Side-chain edits in a minibinder directed at a ubiquitin-like domain

A histidine, whose ring can both stack against hydrocarbon and form hydrogen bonds, lay amid the strands of the site examined here. The target was a ubiquitin-like domain-containing protein from Cyprinodontiformes, possibly just one domain of it, and the binder was a 68-residue miniprotein. All structures and outcomes were computed rather than measured, so every statement about binding is a prediction drawn from a modelled interface.

Target sequence: MGRIYQVVVLVTGLDGQKITIDLCDNEKDMQRITVLELKQKIVGRIPGIPAGRTISDMKLIFGNKRLEADDTRLCEYGVIHKSSIHMVISLDGGPSL

Starting binder sequence: QEMSAKELAKEVYRKYKQKFPNAEVYLAFDGNTVYVIFDSKEGVEIIEFRAKKSPIEALKAILKALNQ

The predicted pose of the binder on its target:
């Protein structure tokens, strides 16, 4: 109660970008946050990525699972406080080609 | 002159694409740790390579494992 629930997002690519996303401040809301809401919180936090363009192209990976269903709750994928999530950016030429 | 982290990463990417041409391959960096992410019809796999001194050390270990 009163703790900040967070995840860590690791961005693919050579720049080593890592951001901490604050999700909510209580367990009830943590059990309700969806993949779409997480994507919305990530938008605008990664330099060089236009906000409107990345939600539909954003791919999030947690463990061996793609977080594909935007209306699905994060907890249904097993995401908990301080989980690490990979964000895949599909760029021309792959990683720094 | 030694190969840069970017040059080594490109070689790692090239080698993995050669071995797994039907998978999407991505690299991610967290300090001295390199993640190699494979995304294909068979699913997602992530391989973690940790080094003590630099990401270059991790990339070299990956290339050695790929028969460099």
């Amino acid at each position: 109660m009163g703790r900040i629930y967070q995840v860590v997002v690791l961005v693919t690519g050579l720049d080593g970008q890592k951001i901490t996303i604050d999700l909510c401040d209580n367990e009830k809301d943590m059990q309700r946050i969806t993949v779409l809401e997480l994507k919305q919180k990530i938008v605008g936090r990664i330099p060089g990525i236009p906000a409107g363009r990345t939600i539909s192209d954003m791919k999030l990976i947690f463990g061996n699972k793609r977080l594909e269903a935007d209306d699905t709750r994060l907890c249904e994928y097993g995401v908990i406080h301080k989980s690490s999530i990979h964000m895949v950016i599909s760029l021309d030429g792959g990683p720094s080609l | 002159q030694e190969m840069s982290a970017k040059e080594l990463a490109k070689e790692v990417y090239r080698k993995y694409k050669q071995k797994f041409p039907n998978a999407e391959v991505y690299l991610a960096f967290d300090g001295n740790t390199v993640y190699v992410i494979f995304d294909s019809k068979e699913g997602v796999e992530i391989i973690e390579f940790r080094a003590k001194k630099s990401p270059i050390e991790a990339l070299k270990a990956i290339l050695k494992a790929l028969n460099q």

The histidine, target His86, initially met binder Tyr35, Ile37 and Ile46. The binder's first strand ran beside target Thr12 and Gly13, while its first helix reached target Leu14, Pro95 and Leu97. Binder Asp30 formed a salt bridge with target Lys18, and binder Asp39 did so with target Lys59 and Arg66. Each trial edited the binder and was compared with the best design so far, called the reference.

Trial 1 changed Ile46 to Thr, and predicted affinity increased. Isoleucine at this third-strand position had rested against target His86. Threonine gave up that contact but hydrogen-bonded to the backbone of target Gly63, while its own backbone bonded to target Asn64. A small hydroxyl-bearing side chain probably suited the polar groups of this loop better than pure hydrocarbon. The variant became the reference.

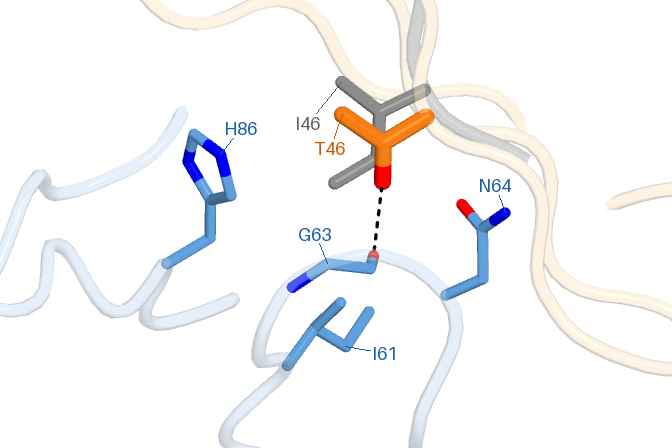
Ile46 to Thr near target Gly63, Asn64 and His86, with the old side chain gray, the new one orange and target residues blue. Dashes in these pictures mark polar contacts in a single prediction; only those that persist from model to model count as bonds in the text.

Trial 2 combined Lys10 to Leu with Leu27 to Phe, and predicted affinity was essentially unchanged. In the first helix, leucine reached target Leu97, where lysine had made no lasting contact. In the first strand, phenylalanine kept the backbone hydrogen bond to target Gly13, which does not directly involve the side chain. The pair brought no net benefit and was not retained.

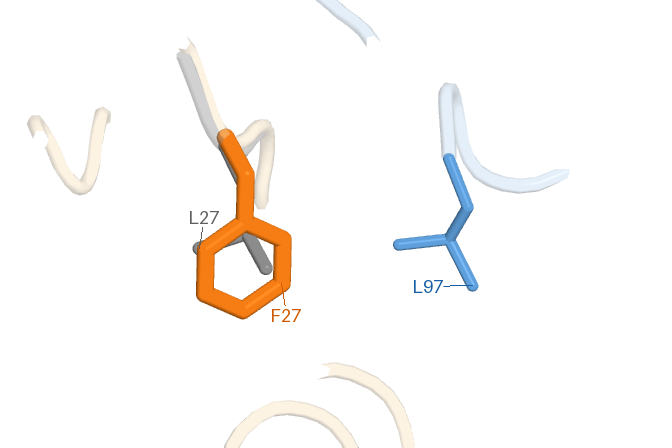
Leu27 to Phe, shown with target Leu97.

Trial 3 introduced Lys6 to Asn and Ala9 to Glu, giving a design less likely to bind, by the model. Asn6 still lay against target Leu14. Glu9, replacing an alanine that had only grazed that leucine, pressed against it and hydrogen-bonded to its backbone. Binder Ala5 also reached target Leu14, and binder Ile37 reached target Ile61. These gains did not explain the decline, although burying a carboxylate beside a leucine may have been costly. Both edits were dropped.

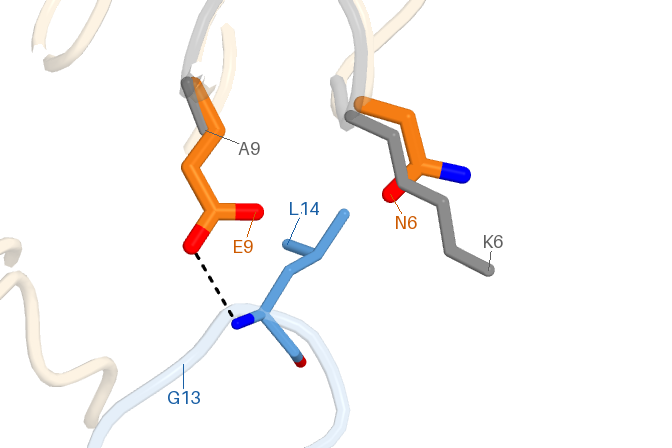
Lys6 to Asn and Ala9 to Glu beside target Gly13 and Leu14.

Trial 4 paired Tyr26 to Ile with Val44 to Tyr and was far inferior by the score. The complex could not be modelled reliably. In the reference, Tyr26 of the first strand had covered target Thr12 and Val88, and Val44 of the third had fitted against target Ile61, Asn64 and Arg66. Losing a ring at one position or crowding the other could have been responsible, and the reference stood.

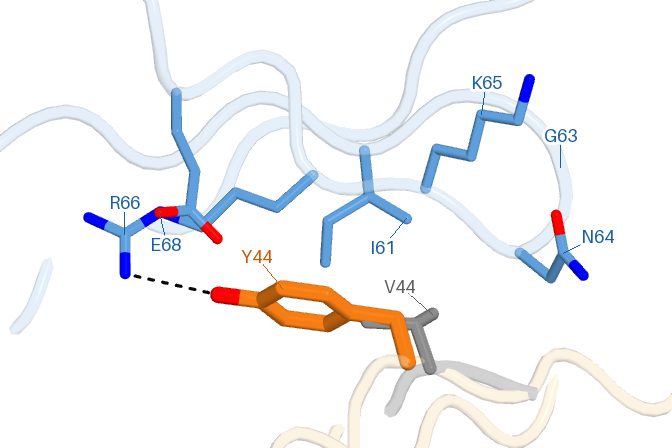
Val44 to Tyr among target Ile61, Asn64 and Arg66.

Trial 5 made Lys10 to Leu together with Ala28 to Thr, and the resulting design was more likely to bind, by the model. Binder Leu10 joined target Leu14 and Leu97 in a hydrophobic cluster. In the first strand, Ala28 had touched only target Thr12, whereas threonine also met target Leu10 and His86 and hydrogen-bonded to the histidine. Binder Phe29 shifted from target Leu14 to Gly16. Threonine's mix of methyl and hydroxyl plausibly matched this partly polar surface, but neither edit was tested alone. Both were carried into the new reference.

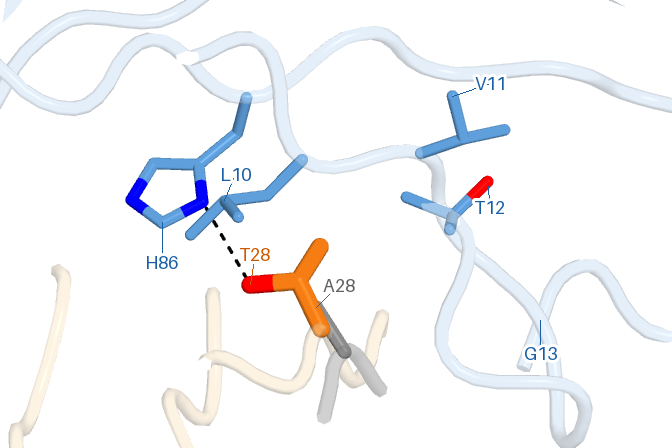
Ala28 to Thr near target Leu10, Thr12 and His86.

Trial 6, Tyr26 to His, left predicted affinity about level. Histidine preserved the tyrosine's contacts with target Thr12, Val88 and Ser96 and added a hydrogen bond to the Ser96 backbone. A smaller flat ring apparently served equally well, with no net return from the extra bond. Tyrosine was kept.

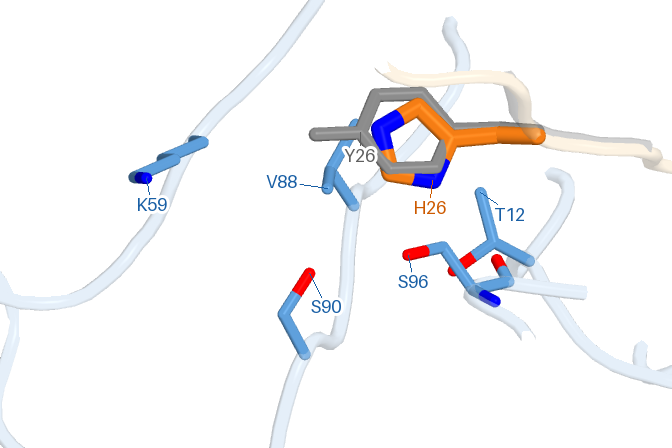
Tyr26 to His with target Thr12, Val88 and Ser96.

Trial 7 joined Phe29 to Pro with Ile37 to Val, edits expected to reduce affinity sharply. No dependable arrangement of the two proteins emerged. Phe29 had lain over target Gly16, and Ile37 of the second strand against target Ile61 and His86. Proline lacks an amide hydrogen and may have distorted the first strand, while valine offered less hydrophobic reach. Their effects could not be separated, and both were discarded.

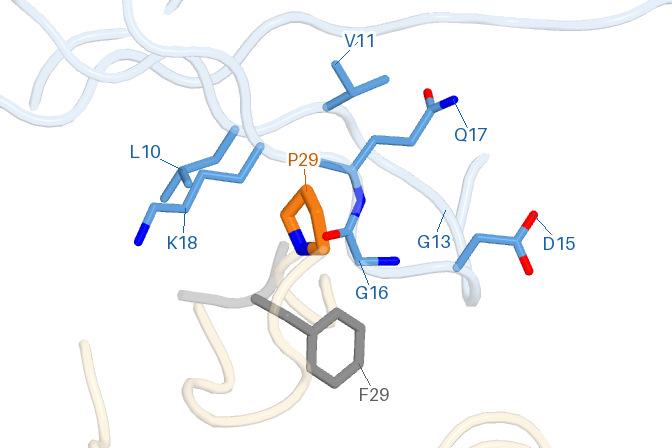
Phe29 to Pro, laid onto the reference pose near target Gly13, Asp15 and Gly16.

Trial 8 tested Phe29 to Trp with Asp39 to Pro, and predicted affinity decreased greatly. The binder's placement was too uncertain for contacts to be assigned. Proline removed the second-strand carboxylate that had paired with target Lys59 and Arg66, and tryptophan put a larger ring where phenylalanine had met target Gly16. Lost charge pairing, backbone strain or excess bulk might each have contributed. The reference remained.

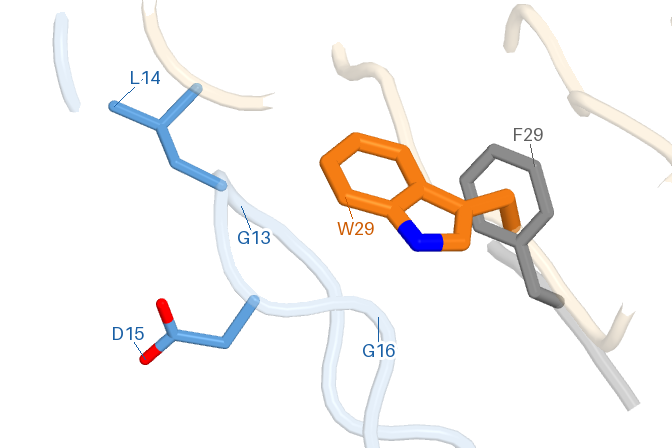
Phe29 to Trp beside target Gly13, Leu14, Asp15 and Gly16.

Trial 9 changed only Phe29 to Met, which was inferior by the score. Methionine contacted target Leu14 instead of Gly16, and binder Ala9 also settled against Leu14. Glycine leaves its backbone open to a flat ring, so a flexible chain may have been a poorer cover for this loop despite being hydrophobic. Phenylalanine stayed.

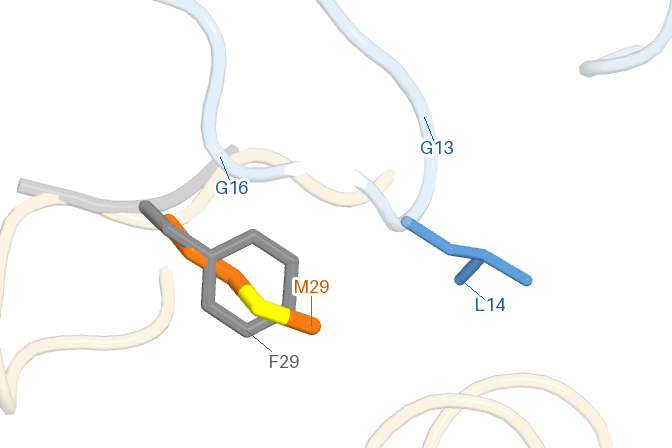
Phe29 to Met near target Gly13, Leu14 and Gly16.

Trial 10, with Tyr26 to Trp and Asp30 to Trp, produced a design much less likely to bind, by the model. Trp26 retained target Thr12 and Val88 but exchanged Ser96 for Ile89. Trp30, also in the first strand, lay against target Leu10 and Lys18 without the aspartate's salt bridge to that lysine. A new salt bridge between binder Glu24 and target Lys59 did not rescue the design. The lost charge or either bulky ring may have mattered, and neither edit was kept.

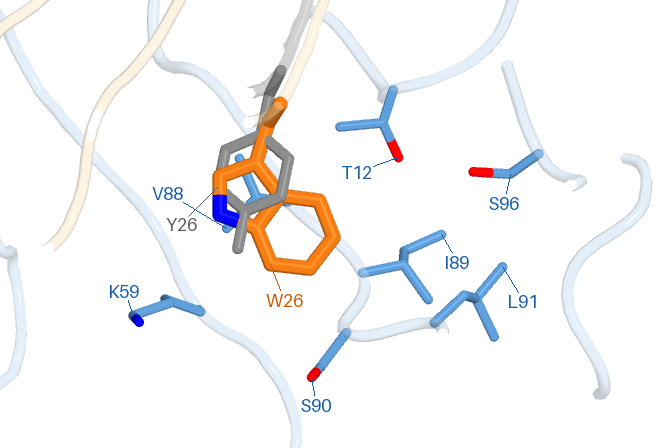
Tyr26 to Trp with target Thr12, Val88, Ile89 and Ser96.

Trial 11 exchanged Lys60 to Arg, with no appreciable change in predicted affinity. Neither residue at this second-helix position engaged the target consistently, and the positive charge was conserved. The reference kept its lysine.

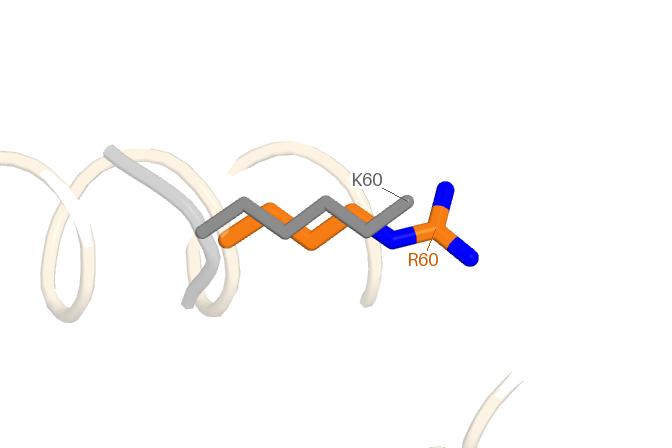
Lys60 to Arg, with no target residue close enough to be drawn.

Trial 12 changed Tyr35 to Ser and was about equal to the reference by the score. The second-strand tyrosine had leaned on target Leu10 and His86, whereas serine only brushed the histidine. The ring therefore seemed dispensable, perhaps because binder Thr28 contacted the same residues. The edit was not adopted.

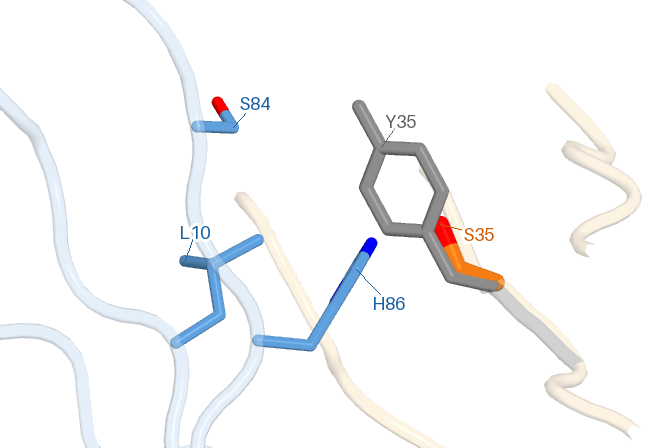
Tyr35 to Ser near target Leu10, Ser84 and His86.

In trial 13, Ile56 to Val was expected neither to enhance nor to reduce affinity noticeably. Both residues sat in the second helix without persistent target contact, so removing a little hydrocarbon presumably left the interface undisturbed. Isoleucine was retained.

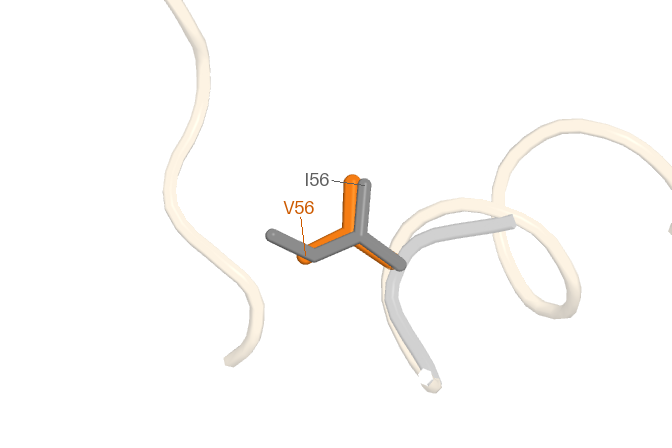
Ile56 to Val, with no target residue within drawing range.

Trial 14 introduced Ala5 to Lys, and the design was about as likely to bind, by the model. Alanine in the first helix had made no regular contact, while lysine hydrogen-bonded to the backbone of target Leu14. Such a bond may barely repay the cost of displacing water and restraining a long side chain. The reference was unchanged.

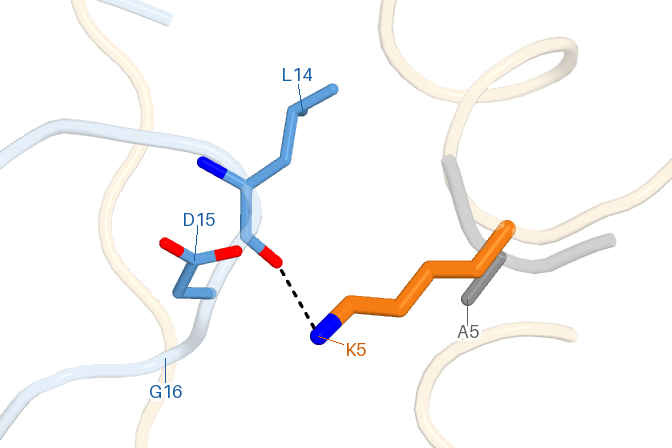
Ala5 to Lys beside target Leu14, Asp15 and Gly16.

Trial 15 combined Leu10 to Val with Asp30 to Glu, and predicted affinity decreased. The shorter valine lost target Leu14 and scarcely reached Leu97. Glutamate still touched target Leu10 but, despite carrying the same charge as aspartate, no longer formed the salt bridge with target Lys18. Side-chain length could have mattered at either position, and both edits were rejected.

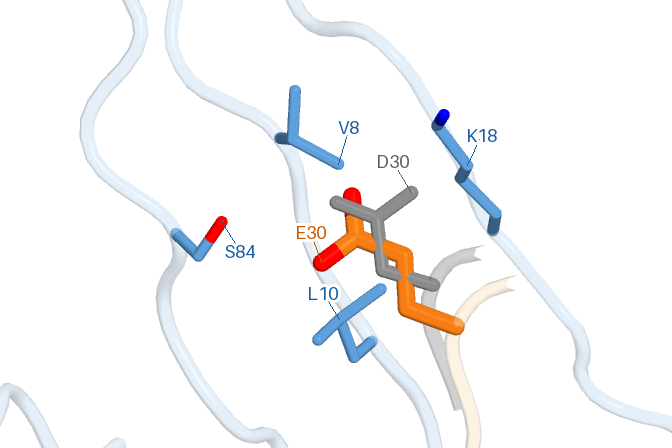
Asp30 to Glu near target Leu10 and Lys18.

Trial 16 brought together Ala9 to Phe and Leu10 to Ser, a pair expected to reduce affinity substantially. Phe9 contacted target Gly13 and Leu14, but Ser10 lost the leucine's hold on target Leu14 and Leu97. Binder Thr28 left target Leu10 and His86, including its hydrogen bond to the histidine, and bonded to the backbone of target Val11 instead. Binder Phe29 regained target Leu14. Added bulk beside a depleted hydrophobic cluster may have shifted the binder. The variant was set aside.

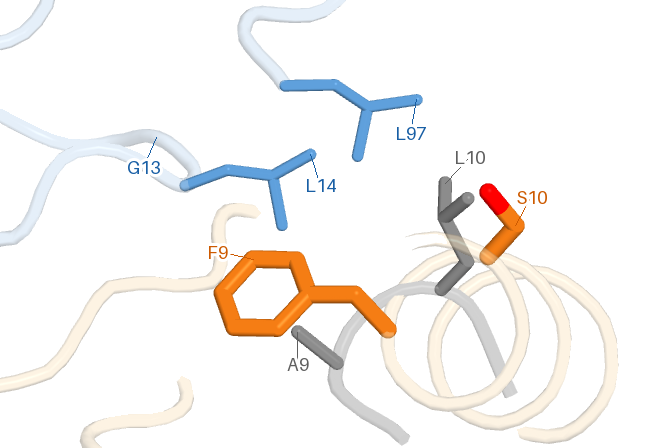
Ala9 to Phe and Leu10 to Ser with target Gly13, Leu14 and Leu97.

Trial 17 made Leu27 to Arg and Asp39 to Glu, and the design was markedly inferior by the score. Arg27 touched target Leu97 but lost the backbone hydrogen bonds that Leu27 had made with target Gly13 and Leu97. Glu39 preserved the salt bridges to target Lys59 and Arg66 and lay closely against the arginine. Binder Phe29 gained target Asp15, while binder Lys6 lost target Leu14 and binder Thr28 no longer nestled against target His86. Disturbed backbone pairing was a plausible cause, though neither edit was isolated. Both were dropped.

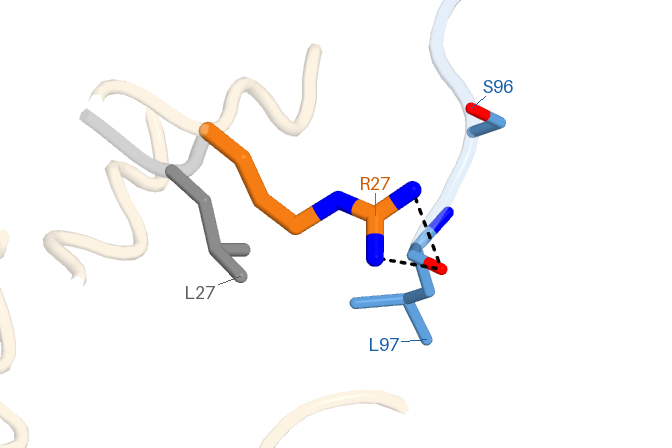
Leu27 to Arg beside target Ser96 and Leu97.

Trial 18 changed Val44 to Thr, lowering predicted affinity. Threonine kept target Ile61 and Asn64 but lost Arg66, against which binder Asp39 now rested. The two side chains are similar in shape, so the result suggested that a methyl suited this spot better than a hydroxyl, which found no hydrogen-bond partner on the target. Valine was kept.

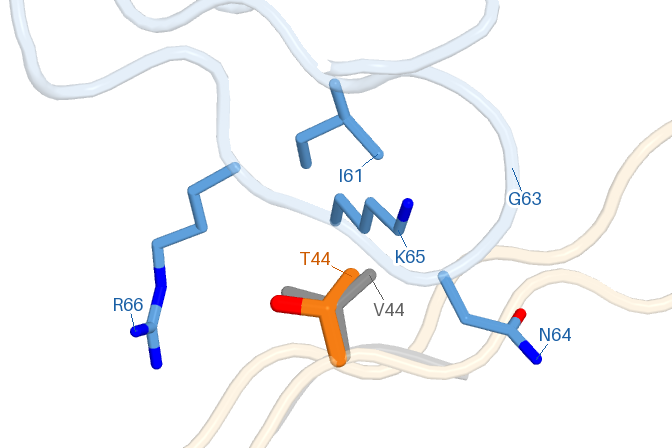
Val44 to Thr among target Ile61, Asn64 and Arg66.

The best design overall was that of trial 5, carrying Lys10 to Leu, Ala28 to Thr and Ile46 to Thr. It was far more likely to bind than the starting design, by the model, and its interface was predicted with confidence.

Final binder sequence: QEMSAKELALEVYRKYKQKFPNAEVYLTFDGNTVYVIFDSKEGVETIEFRAKKSPIEALKAILKALNQ

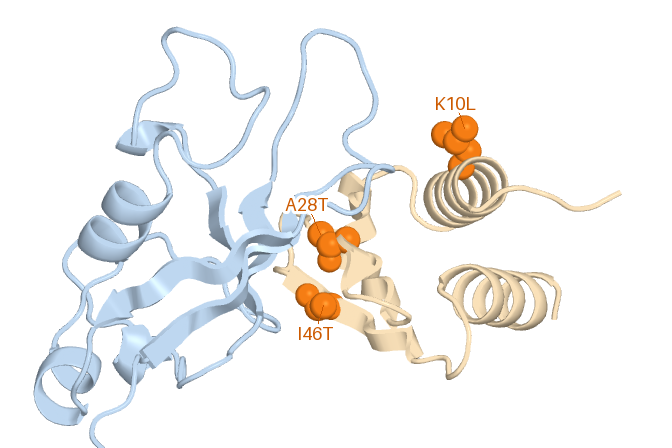
The whole final complex, with the target pale blue, the binder pale orange and side chains that differ from the start as orange spheres.

Overall, the predictions favored a binder whose first strand kept its backbone bonds to target Gly13 and Leu97, surrounded by closely fitted side chains. Single edits supported threonine over isoleucine at binder position 46, by the target's Gly63 loop; valine over threonine at 44, against target Ile61 and Arg66; and phenylalanine over methionine at 29, above target Gly16. Leucine at 10, between target Leu14 and Leu97, and threonine at 28, bonded to target His86, were favored as a pair. Tyrosine or histidine served at 26, while 35, 5, 56 and 60 tolerated the substitutions tried.

Evidence from combined edits, which was less specific, favored keeping Asp30 opposite target Lys18, an acidic residue at 39 opposite target Lys59 and Arg66, and isoleucine at 37 against target Ile61 and His86. It argued against proline in the contacting strands, arginine at 27, shorter residues at 10, and extra bulk at 9, 26, 29, 30 or 44. Additional contacts alone did not reliably raise predicted affinity.